# Side-chain replacements in a minibinder against NADH-quinone oxidoreductase subunit C

A lone tryptophan stood in the binding site on bacterial NADH-quinone oxidoreductase subunit C, one helical turn from a glutamate. Elsewhere, the site mixed charged and nonpolar side chains on strands with aromatic rings on loops. A 78-residue minibinder lay across this surface, mainly using its third and fourth helices.

Target sequence: MGKLTNEDLVKKISEKYSDQVTLLGEPFGLLTFETGRDQITDLLTWLKNDTSTQFIYLTDITAIHYPELPKPIGVIYHLHSLVNNVRVRIKVFLEDADVHIPTASNIWNGANWMERETYDLFGVIFDGHPDLRRILNVDDMTAFPMRKEFPLEDPNRVDKKDYFFGR

Starting binder sequence: SMKEIVIRQLRIAFKNHKKVGEKMVSALEEAKDNNELYETLIELRKSHRKAREKYPKEDFKRIKITFVRLFNLNERNQ

In silico complex, binder last:
Amino acid sequence: MGKLTNEDLVKKISEKYSDQVTLLGEPFGLLTFETGRDQITDLLTWLKNDTSTQFIYLTDITAIHYPELPKPIGVIYHLHSLVNNVRVRIKVFLEDADVHIPTASNIWNGANWMERETYDLFGVIFDGHPDLRRILNVDDMTAFPMRKEFPLEDPNRVDKKDYFFGR
Amino acid sequence: SMKEIVIRQLRIAFKNHKKVGEKMVSALEEAKDNNELYETLIELRKSHRKAREKYPKEDFKRIKITFVRLFNLNERNQ
């Protein structure tokens, strides 16, 4: 049984990348690291292809907008190694003025659509993507809707009008 | 709880497609912790992503945005 613990994976990543890949924590047991856009391709390639890691499955690519941070666009990669029975999340934070990151579509074919979705919703530009265009093709889509923080639906919102006019 | 928030928001998002929405809620209710909850959400999002042609464009967009908002909520609160 080729099982790795989160502690084992932290050690492997730390030994290979030192401070180029930073441990962020384990929220709800999901091991999470940060790296930069110039490091992400090497890290993802190693995580997938190295015999000790074998993160064959890219489970998701998405983004998060943290408007309060100096690098407010976080690109998030969820990976799974079935052989080692371990998952990992990788975050790359980008500036509003420079929302570019290399494509992962040459590493996993499934990244193609996930990156188009992320571009469509957040405006992240995946450099080298073979066909980076919007998925929804809607005429009223003049901005990237998830760059603005949208509150979850509140059943009481209409009654209070605190969302738009309750000031 | 996070599970209650996720279920409520998915029911709202699927208001015009309640049969599909309740199937997704059933899968989410089986999650025993937040890690299983997010693994289930990932799989449901993949299923919705593949079903683009089964929804009017506005419904597909609203549902997709709801999934991304729920992932964002989790990330912002960790």
């Amino acid at each position: 049984m080729g099982k790795l613990t989160n502690e084992d994976l932290v050690k492997k990543i730390s030994e290979k990348y030192s401070d180029q890949v930073t441990l962020l924590g384990e929220p709800f047991g999901l091991l999470t690291f940060e790296t930069g856009r110039d490091q992400i391709t090497d890290l993802l390639t190693w995580l997938k292809n190295d015999t000790s890691t074998q993160f064959i499955y890219l489970t998701d690519i998405t983004a998060i907008h943290y408007p309060e941070l100096p690098k407010p666009i976080g690109v998030i990669y969820h990976l799974h190694s079935l052989v080692n029975n371990v998952r990992v999340r990788i975050k790359v934070f980008l500036e509003d003025a420079d929302v570019h990151i290399p494509t992962a579509s040459n590493i996993w074919n499934g990244a193609n659509w996930m990156e188009r979705e992320t571009y469509d919703l957040f405006g992240v530009i995946f450099d080298g993507h073979p066909d980076l265009r919007r998925i929804l093709n809607v005429d009223d889509m003049t901005a990237f809707p998830m760059r603005k923080e949208f509150p979850l639906e509140d059943p009481n919102r209409v009654d209070k009008k605190d969302y738009f006019f309750g000031r | 709880s996070m599970k209650e928030i996720v279920i409520r928001q998915l029911r709202i998002a699927f208001k015009n497609h309640k049969k599909v929405g309740e199937k997704m809620v059933s899968a989410l209710e089986e999650a025993k912790d937040n890690n299983e909850l997010y693994e289930t959400l990932i799989e449901l999002r993949k299923s919705h992503r593949k079903a683009r042609e089964k929804y009017p464009k506005e419904d597909f967009k609203r549902i997709k945005i709801t999934f991304v908002r729920l992932f964002n909520l989790n990330e912002r609160n960790q």

All structures and binding effects here were predicted by a model, and experiments might show otherwise. Each design was made from the best design so far and compared with it.

## Arg45Lys and Asn72Ile

On binder helix 3, Arg45 formed salt bridges with the target's Asp60 and Glu117. On helix 4, Asn72 hydrogen-bonded to the backbone of target Ala63 and rested against Ile64. With lysine and isoleucine in their places, predicted affinity fell, and the starting design stayed. No reliable pose emerged. Isoleucine has no hydrogen-bonding side chain and lysine has a shorter reach than arginine, so either could have contributed.

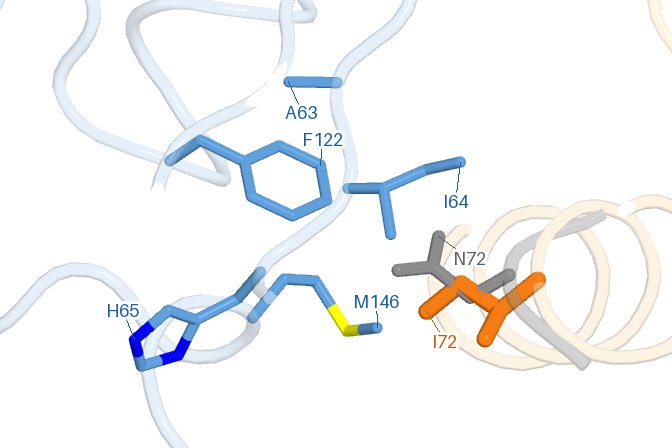
Asn72Ile laid onto the earlier pose, with the old side chain gray, the new one orange and target residues, including Ala63 and Ile64, blue. Dashes in these pictures mark polar contacts in a single prediction; the text follows the consensus of the predictions, so the two can differ.

## Val68Ser and Glu75Ile

Both replacements were on helix 4, where Val68 touched the target's Phe122 and Met146, and Glu75 paired with target Arg89 and Lys91 beside Ile64. Predicted affinity was lower, and neither was kept. The binder could not be placed with confidence. Putting a hydroxyl against a nonpolar patch and a hydrocarbon against positive charges may have mismatched both surfaces.

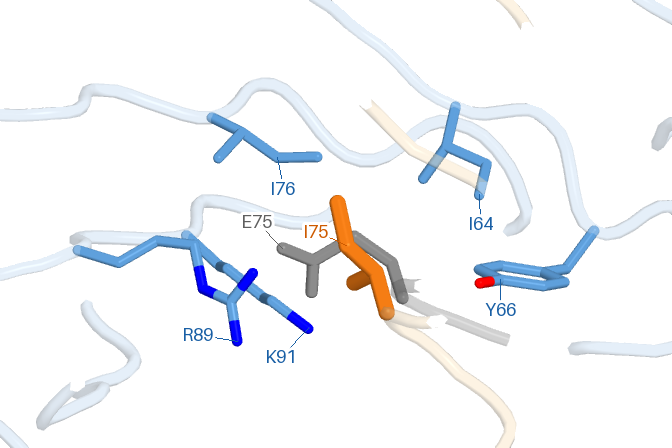
Glu75Ile with the target's Ile64, Arg89 and Lys91.

## Gln9Leu and Arg49Ile

Gln9, on binder helix 1, touched target Leu152 and hydrogen-bonded to the backbone of Glu153. Arg49, on helix 3, lay against the target's tryptophan, Trp113, and formed salt bridges with Asp60 and Glu117. The modelled interface deteriorated when both became aliphatic, so the pair was dropped. The pose was uncertain, but removing a positive charge from beside those acids was a plausible cost.

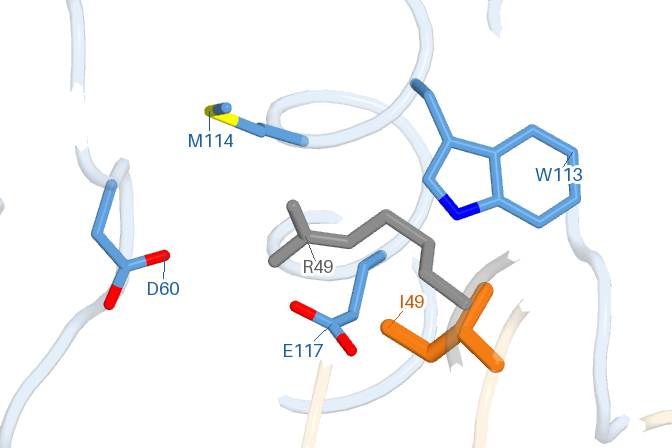
Arg49Ile among the target's Asp60, Trp113, Met114 and Glu117.

## Arg45Tyr and Lys64Phe

Aromatic rings replaced binder Arg45, a partner of target Asp60 and Glu117, and binder Lys64, which reached from helix 4 to target Glu117 and Leu121. Predicted affinity fell, leaving the starting design in place. There was no dependable structure to inspect. Rigid, bulky rings may have fitted poorly where flexible chains had lain.

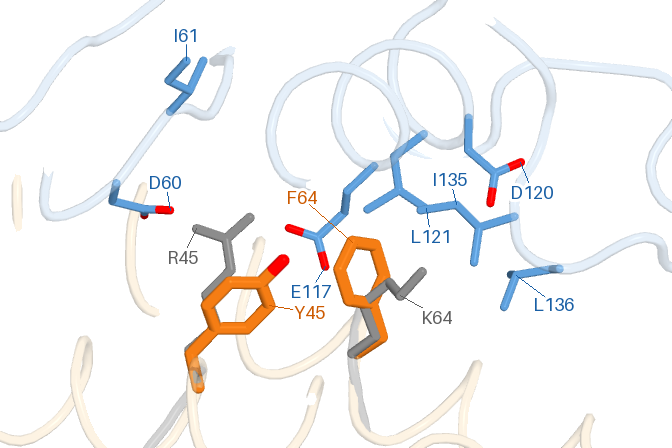
Lys64Phe and Arg45Tyr laid onto the earlier pose, near target Asp60, Glu117 and Leu121.

## Asn74Met and Arg76Tyr

Near the end of helix 4, Asn74 only grazed the target's Phe28 and Arg89, while Arg76 touched target Tyr66 and hydrogen-bonded to the backbone of His65. Predicted affinity rose sharply with methionine and tyrosine, making this the best design so far.

Met74 settled against target Phe28, and Tyr76 kept the backbone bond while contacting target Ile64, Tyr66 and Lys148. The binder also shifted, bringing its Asn35 and Tyr38 onto Phe28 and giving Tyr38 a hydrogen bond to target Arg89, although binder Phe60 left target Leu136. Better burial of the Phe28 ring probably helped, but the effects of the two replacements could not be separated.

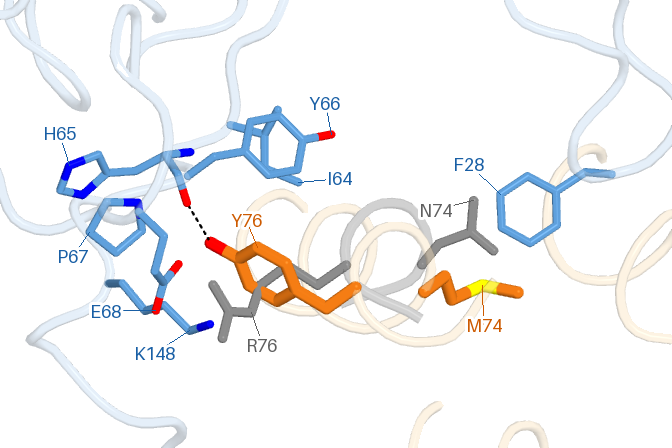
Arg76Tyr and Asn74Met with target Phe28, Ile64, His65, Tyr66 and Lys148.

## Tyr38Thr and Arg45His

Tyr38, on helix 3, now lay against target Phe28 and Leu30 and hydrogen-bonded to His78 and Arg89. Binder Arg45 held its salt bridges and a hydrogen bond to target Thr62. Shortening both side chains left predicted affinity far lower, and the design was set aside. No trustworthy pose was found. Threonine was probably too short to reach the tyrosine's partners, though histidine may have added to the loss.

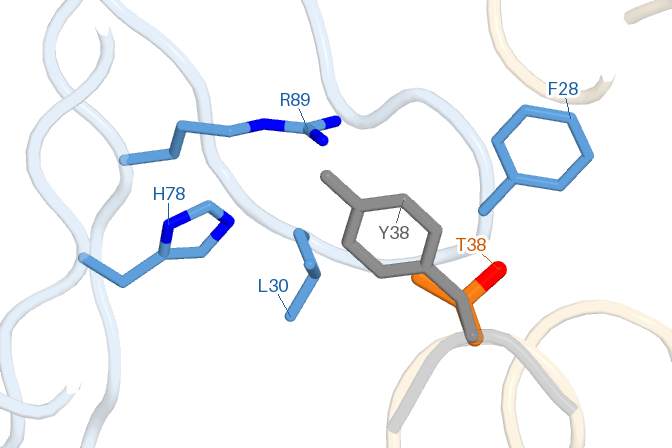
Tyr38Thr facing target Phe28, Leu30, His78 and Arg89.

## Lys46Val and Tyr76Arg

Valine replaced Lys46, which had no stable target contact from helix 3, and arginine returned in place of Tyr76, then against target Ile64, Tyr66 and Lys148. The modelled interface improved, and both replacements were carried forward. Val46 met target Thr59, Arg76 touched target Tyr66 and Pro67, and binder Asn72 gained a hydrogen bond to the backbone of target His65. A small nonpolar side chain plausibly suited the threonine's methyl group, and tyrosine at 76 had proved dispensable.

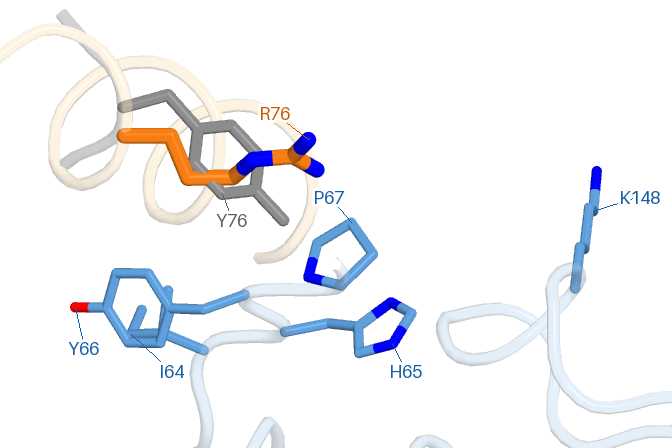
Tyr76Arg beside target Ile64, Tyr66, Pro67 and Lys148.

## Asn35Leu and Tyr38Phe

These replacements removed polar groups from helix 3. Asn35 touched target Phe28, while Tyr38 contacted target Phe28, Leu30 and His78 and hydrogen-bonded to Arg89. Predicted affinity fell steeply, and neither was retained. Leu35 and Phe38 preserved the packing, but phenylalanine lacked the hydroxyl for that bond, and binder Asn72 lost its bond to target His65. The hydroxyl may therefore have mattered, although leucine could also have been responsible.

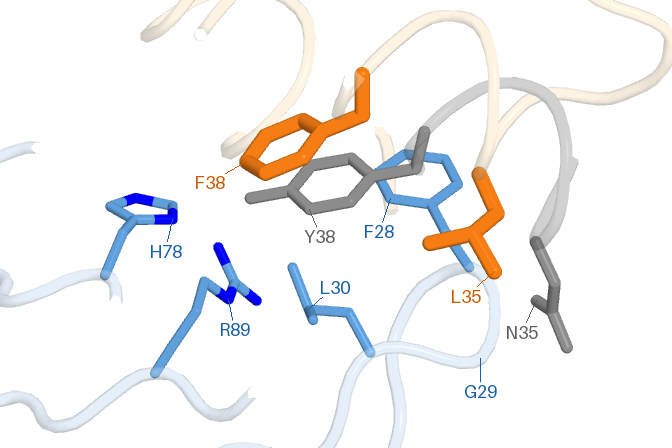
Tyr38Phe and Asn35Leu with target Phe28, Leu30, His78 and Arg89.

## Asn34Glu and Gln78Val

Asn34, on helix 3, brushed target Phe28, and the binder's last residue, Gln78, rested on target Pro27 and Phe28. Predicted affinity was essentially unchanged with glutamate and valine, so the best design so far stood. Glu34 remained marginal and Val78 still touched Phe28, suggesting that these peripheral positions had some freedom.

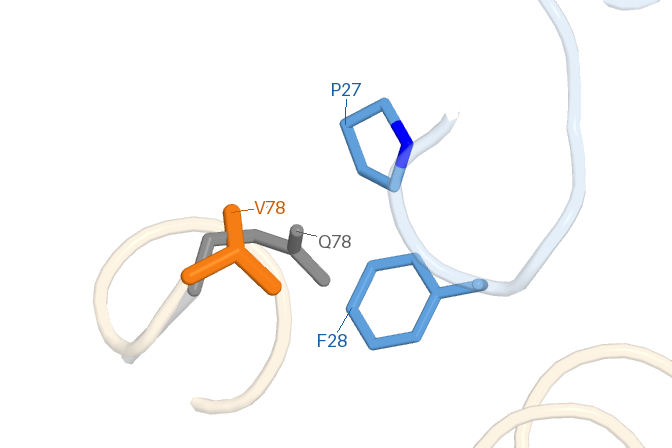
Gln78Val near target Pro27 and Phe28, with the old binder laid onto the new pose.

## Asn35Gln and Arg69Met

This design lengthened binder Asn35, next to target Phe28, and removed the charge of Arg69, which lay on helix 4 against target Met146. The modelled interface deteriorated badly, and the pair was discarded. Without a credible pose, the cause stayed open. Position 35 may have preferred a short side chain, or position 69 a positive one.

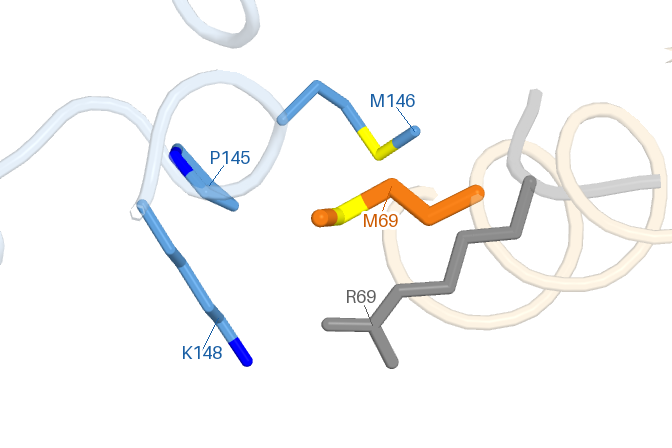
Arg69Met laid onto the earlier pose, beside target Pro145, Met146 and Lys148.

## Asn34Phe and Asn35Met

Larger nonpolar residues replaced binder Asn34, which skimmed target Phe28, and Asn35, which sat against it. Predicted affinity was much lower, so both asparagines stayed. Phe34 reached Phe28, and Met35 spread over target Phe28, Gly29 and Leu30. However, binder Met74 lost Phe28 and binder Arg49 came away from target Trp113. The added bulk may have displaced more useful contacts than it supplied.

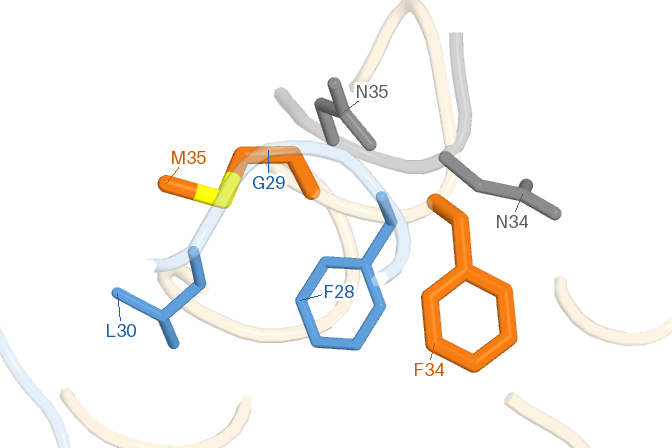
Asn35Met and Asn34Phe along target Phe28, Gly29 and Leu30.

## Glu39Asp and Ile42Val

Two helix 3 residues each lost a carbon: Glu39, paired with target Arg87, and Ile42, against target His78. Predicted affinity held about level, and the replacements were not adopted. Asp39 kept the salt bridge, whereas Val42 scarcely reached the target. Preserving the charge seemed sufficient at 39, and looser packing at 42 had no evident cost.

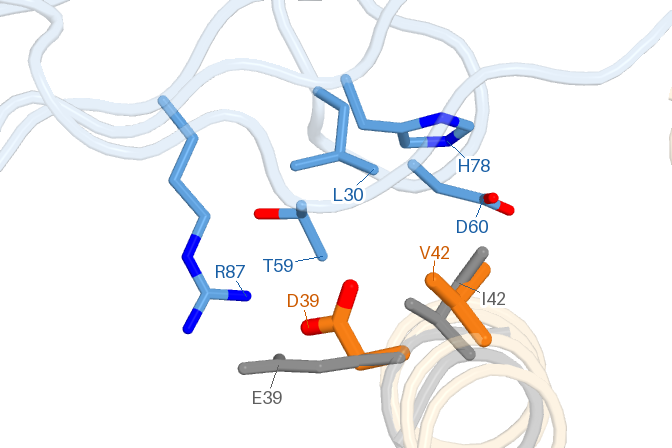
Glu39Asp and Ile42Val near target His78 and Arg87, with the old binder laid onto the new pose.

## Arg76Leu and Gln78Glu

At the binder's C-terminal end, Arg76 touched target Tyr66 and Pro67, and Gln78 touched target Pro27 and Phe28. Leucine and glutamate made little difference to predicted affinity and were not kept. Leu76 still met Tyr66, and Glu78 retained the glutamine's partners. These contacts apparently depended little on charge.

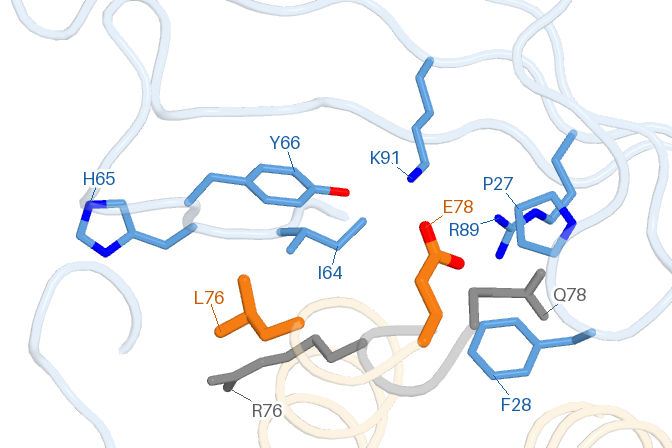
Arg76Leu and Gln78Glu with target Pro27, Phe28 and Tyr66.

## Arg45Ile and Lys61His

Isoleucine replaced binder Arg45, still salt-bridged to target Asp60 and Glu117, and histidine replaced Lys61, which touched target Leu136 from helix 4. Predicted affinity rose, and this became the best design so far.

Ile45 hardly reached Asp60, and His61 stayed on Leu136. Elsewhere, binder Phe71 gained contact with target Thr62 and Ile64, and binder Tyr38 traded packing on target His78 for Arg89. Because binder Arg49 already paired with the same acids, Arg45 may have been redundant. Lysine, tyrosine and histidine at 45 had accompanied losses, but always alongside another replacement, so neither those losses nor this gain could be assigned to position 45 alone.

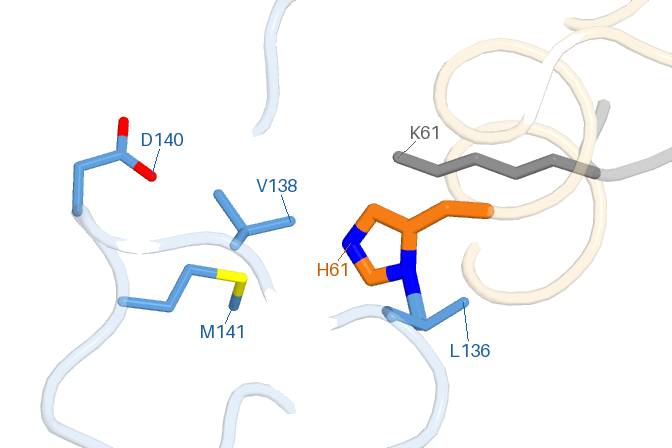
Lys61His beside target Leu136, Val138, Asp140 and Met141.

## His61Lys and Phe71Ile

On helix 4, His61 touched target Leu136, and Phe71 lay across target Thr62, Ile64, Ile76 and His78. Restoring lysine and introducing isoleucine gave similar predicted affinity, so the best design so far was unchanged. Lys61 kept Leu136 but approached the like charge of target Arg167, and Ile71 only grazed Ile64. The contacts did not explain why this cost so little.

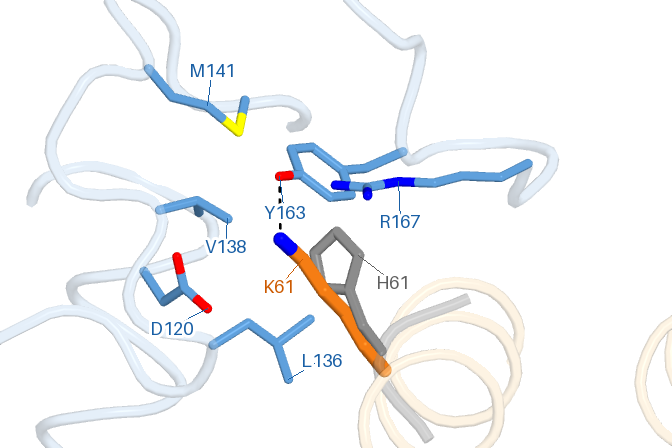
His61Lys with target Leu136, Met141 and Arg167.

## Ile65Tyr and Arg76Val

Ile65, on helix 4, rested on target Leu121, while binder Arg76 contacted target Ile64 and Tyr66. A large fall in predicted affinity followed their replacement, and the design was dropped. Its pose was unresolved. Tyrosine may have crowded the surface around Leu121. Position 76 had tolerated other residues, although valine, which is less favorable in helices, could also have contributed.

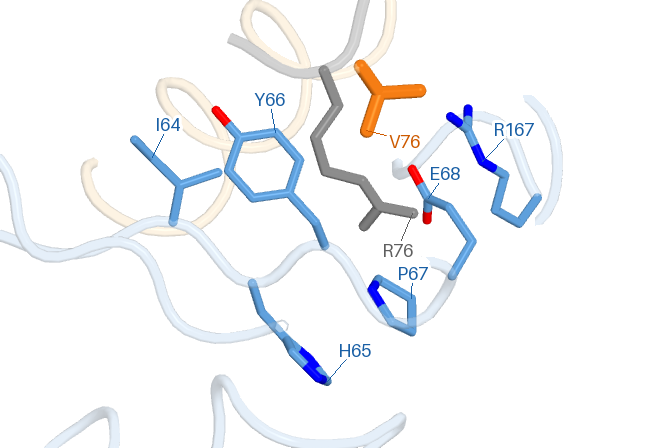
Arg76Val laid onto the earlier pose, near target Ile64, His65 and Tyr66.

## Arg69Lys and Arg76Lys

Binder Arg69 now touched target Met146, Leu152 and Phe164 and hydrogen-bonded to the backbone of Phe150, while binder Arg76 lay on target Ile64 and Tyr66. With lysine at both positions, predicted affinity barely moved, and the arginines stayed. Lys69 contacted Met146 and Phe150 and bonded to the backbone of target Pro151. Lys76 kept Tyr66, bonded to the backbone of target His65 and paired with Glu149. Another long, positive side chain could apparently do similar work.

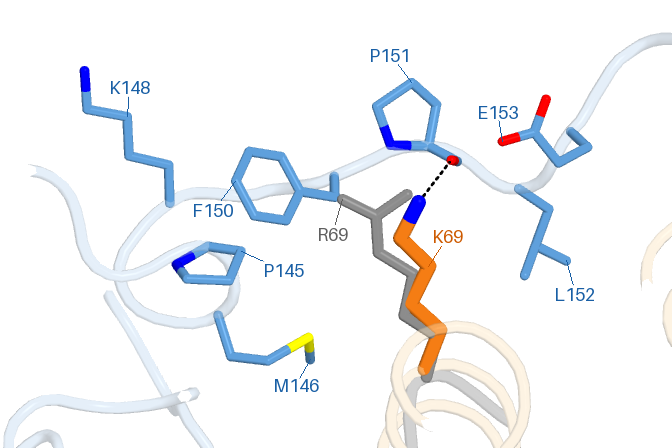
Arg69Lys among target Met146, Phe150, Pro151 and Leu152.

## Gln9Glu and Arg52Leu

Binder Gln9 no longer had a lasting target contact, whereas Arg52, on helix 3, leaned on target Trp113. The modelled interface deteriorated greatly with glutamate and leucine, and neither was carried forward. Glu9 gained a salt bridge to target Arg157, but Leu52 lost the tryptophan, and binder Arg49 stopped packing against Trp113 and Glu117. Binder Glu53 met Trp113 instead, close to the like charge of target Glu117. This rearrangement probably outweighed the new salt bridge.

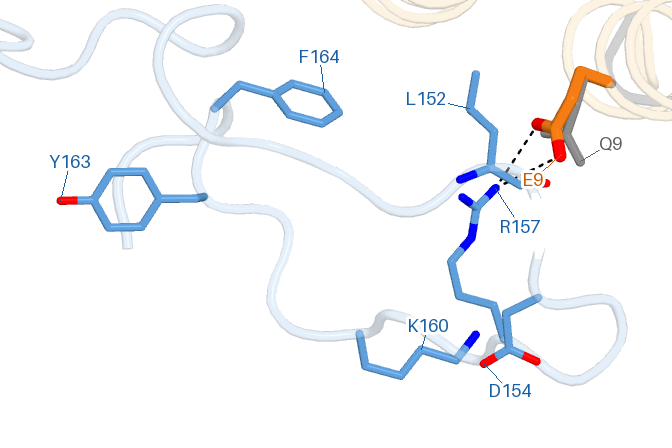
Gln9Glu near target Leu152, Asp154, Arg157 and Lys160.

## The design with Arg45Ile, Lys46Val, Lys61His and Asn74Met

The best design overall carried these four replacements, and its predicted affinity was far higher than that of the starting design.

Final binder sequence: SMKEIVIRQLRIAFKNHKKVGEKMVSALEEAKDNNELYETLIELIVSHRKAREKYPKEDFHRIKITFVRLFNLMERNQ

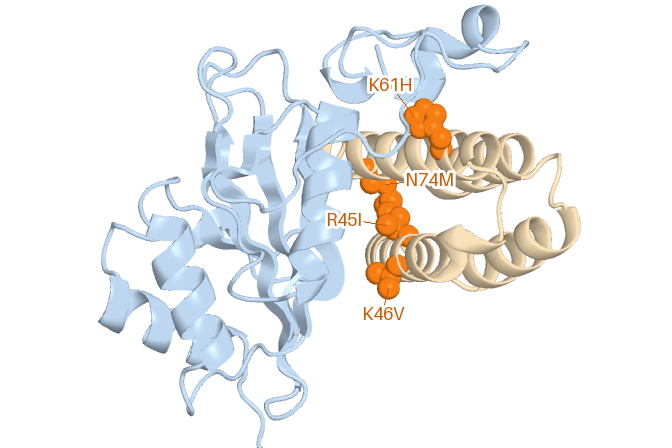
The whole final complex, with the target pale blue, the binder pale orange and side chains that differ from the start as orange spheres.

## What this target wants from a binder

The predictions favored enclosing target Phe28 with a flexible methionine at binder position 74, a small asparagine at 35 and a tyrosine at 38, whose hydroxyl could reach target His78 and Arg89. Around target Trp113, they favored arginines at binder positions 49 and 52, with Arg49 balancing target Asp60 and Glu117, and compact nonpolar residues at 45 and 46.

Along helix 4, the favored arrangement placed Lys64 against target Glu117 and Leu121, and the aliphatic Ile65 and Val68 on the patch formed by target Leu121, Phe122 and Met146. It also had a long positive side chain at binder position 69 and an asparagine at 72 for bonds to the target's backbone. Acids at binder positions 39 and 75 complemented target Arg87, Arg89 and Lys91. Binder positions 42, 61, 71, 76 and 78 allowed some variation.

Since replacements came in pairs, these preferences for single positions remained inferences. The predictions disfavored designs that added bulk at 35, put aromatic rings at 64 or 65, made 68 polar, or stripped the polar groups from 38, 49, 52, 69, 72 or 75. They also disfavored new contacts gained at the expense of existing packing around the target's Phe28 and Trp113.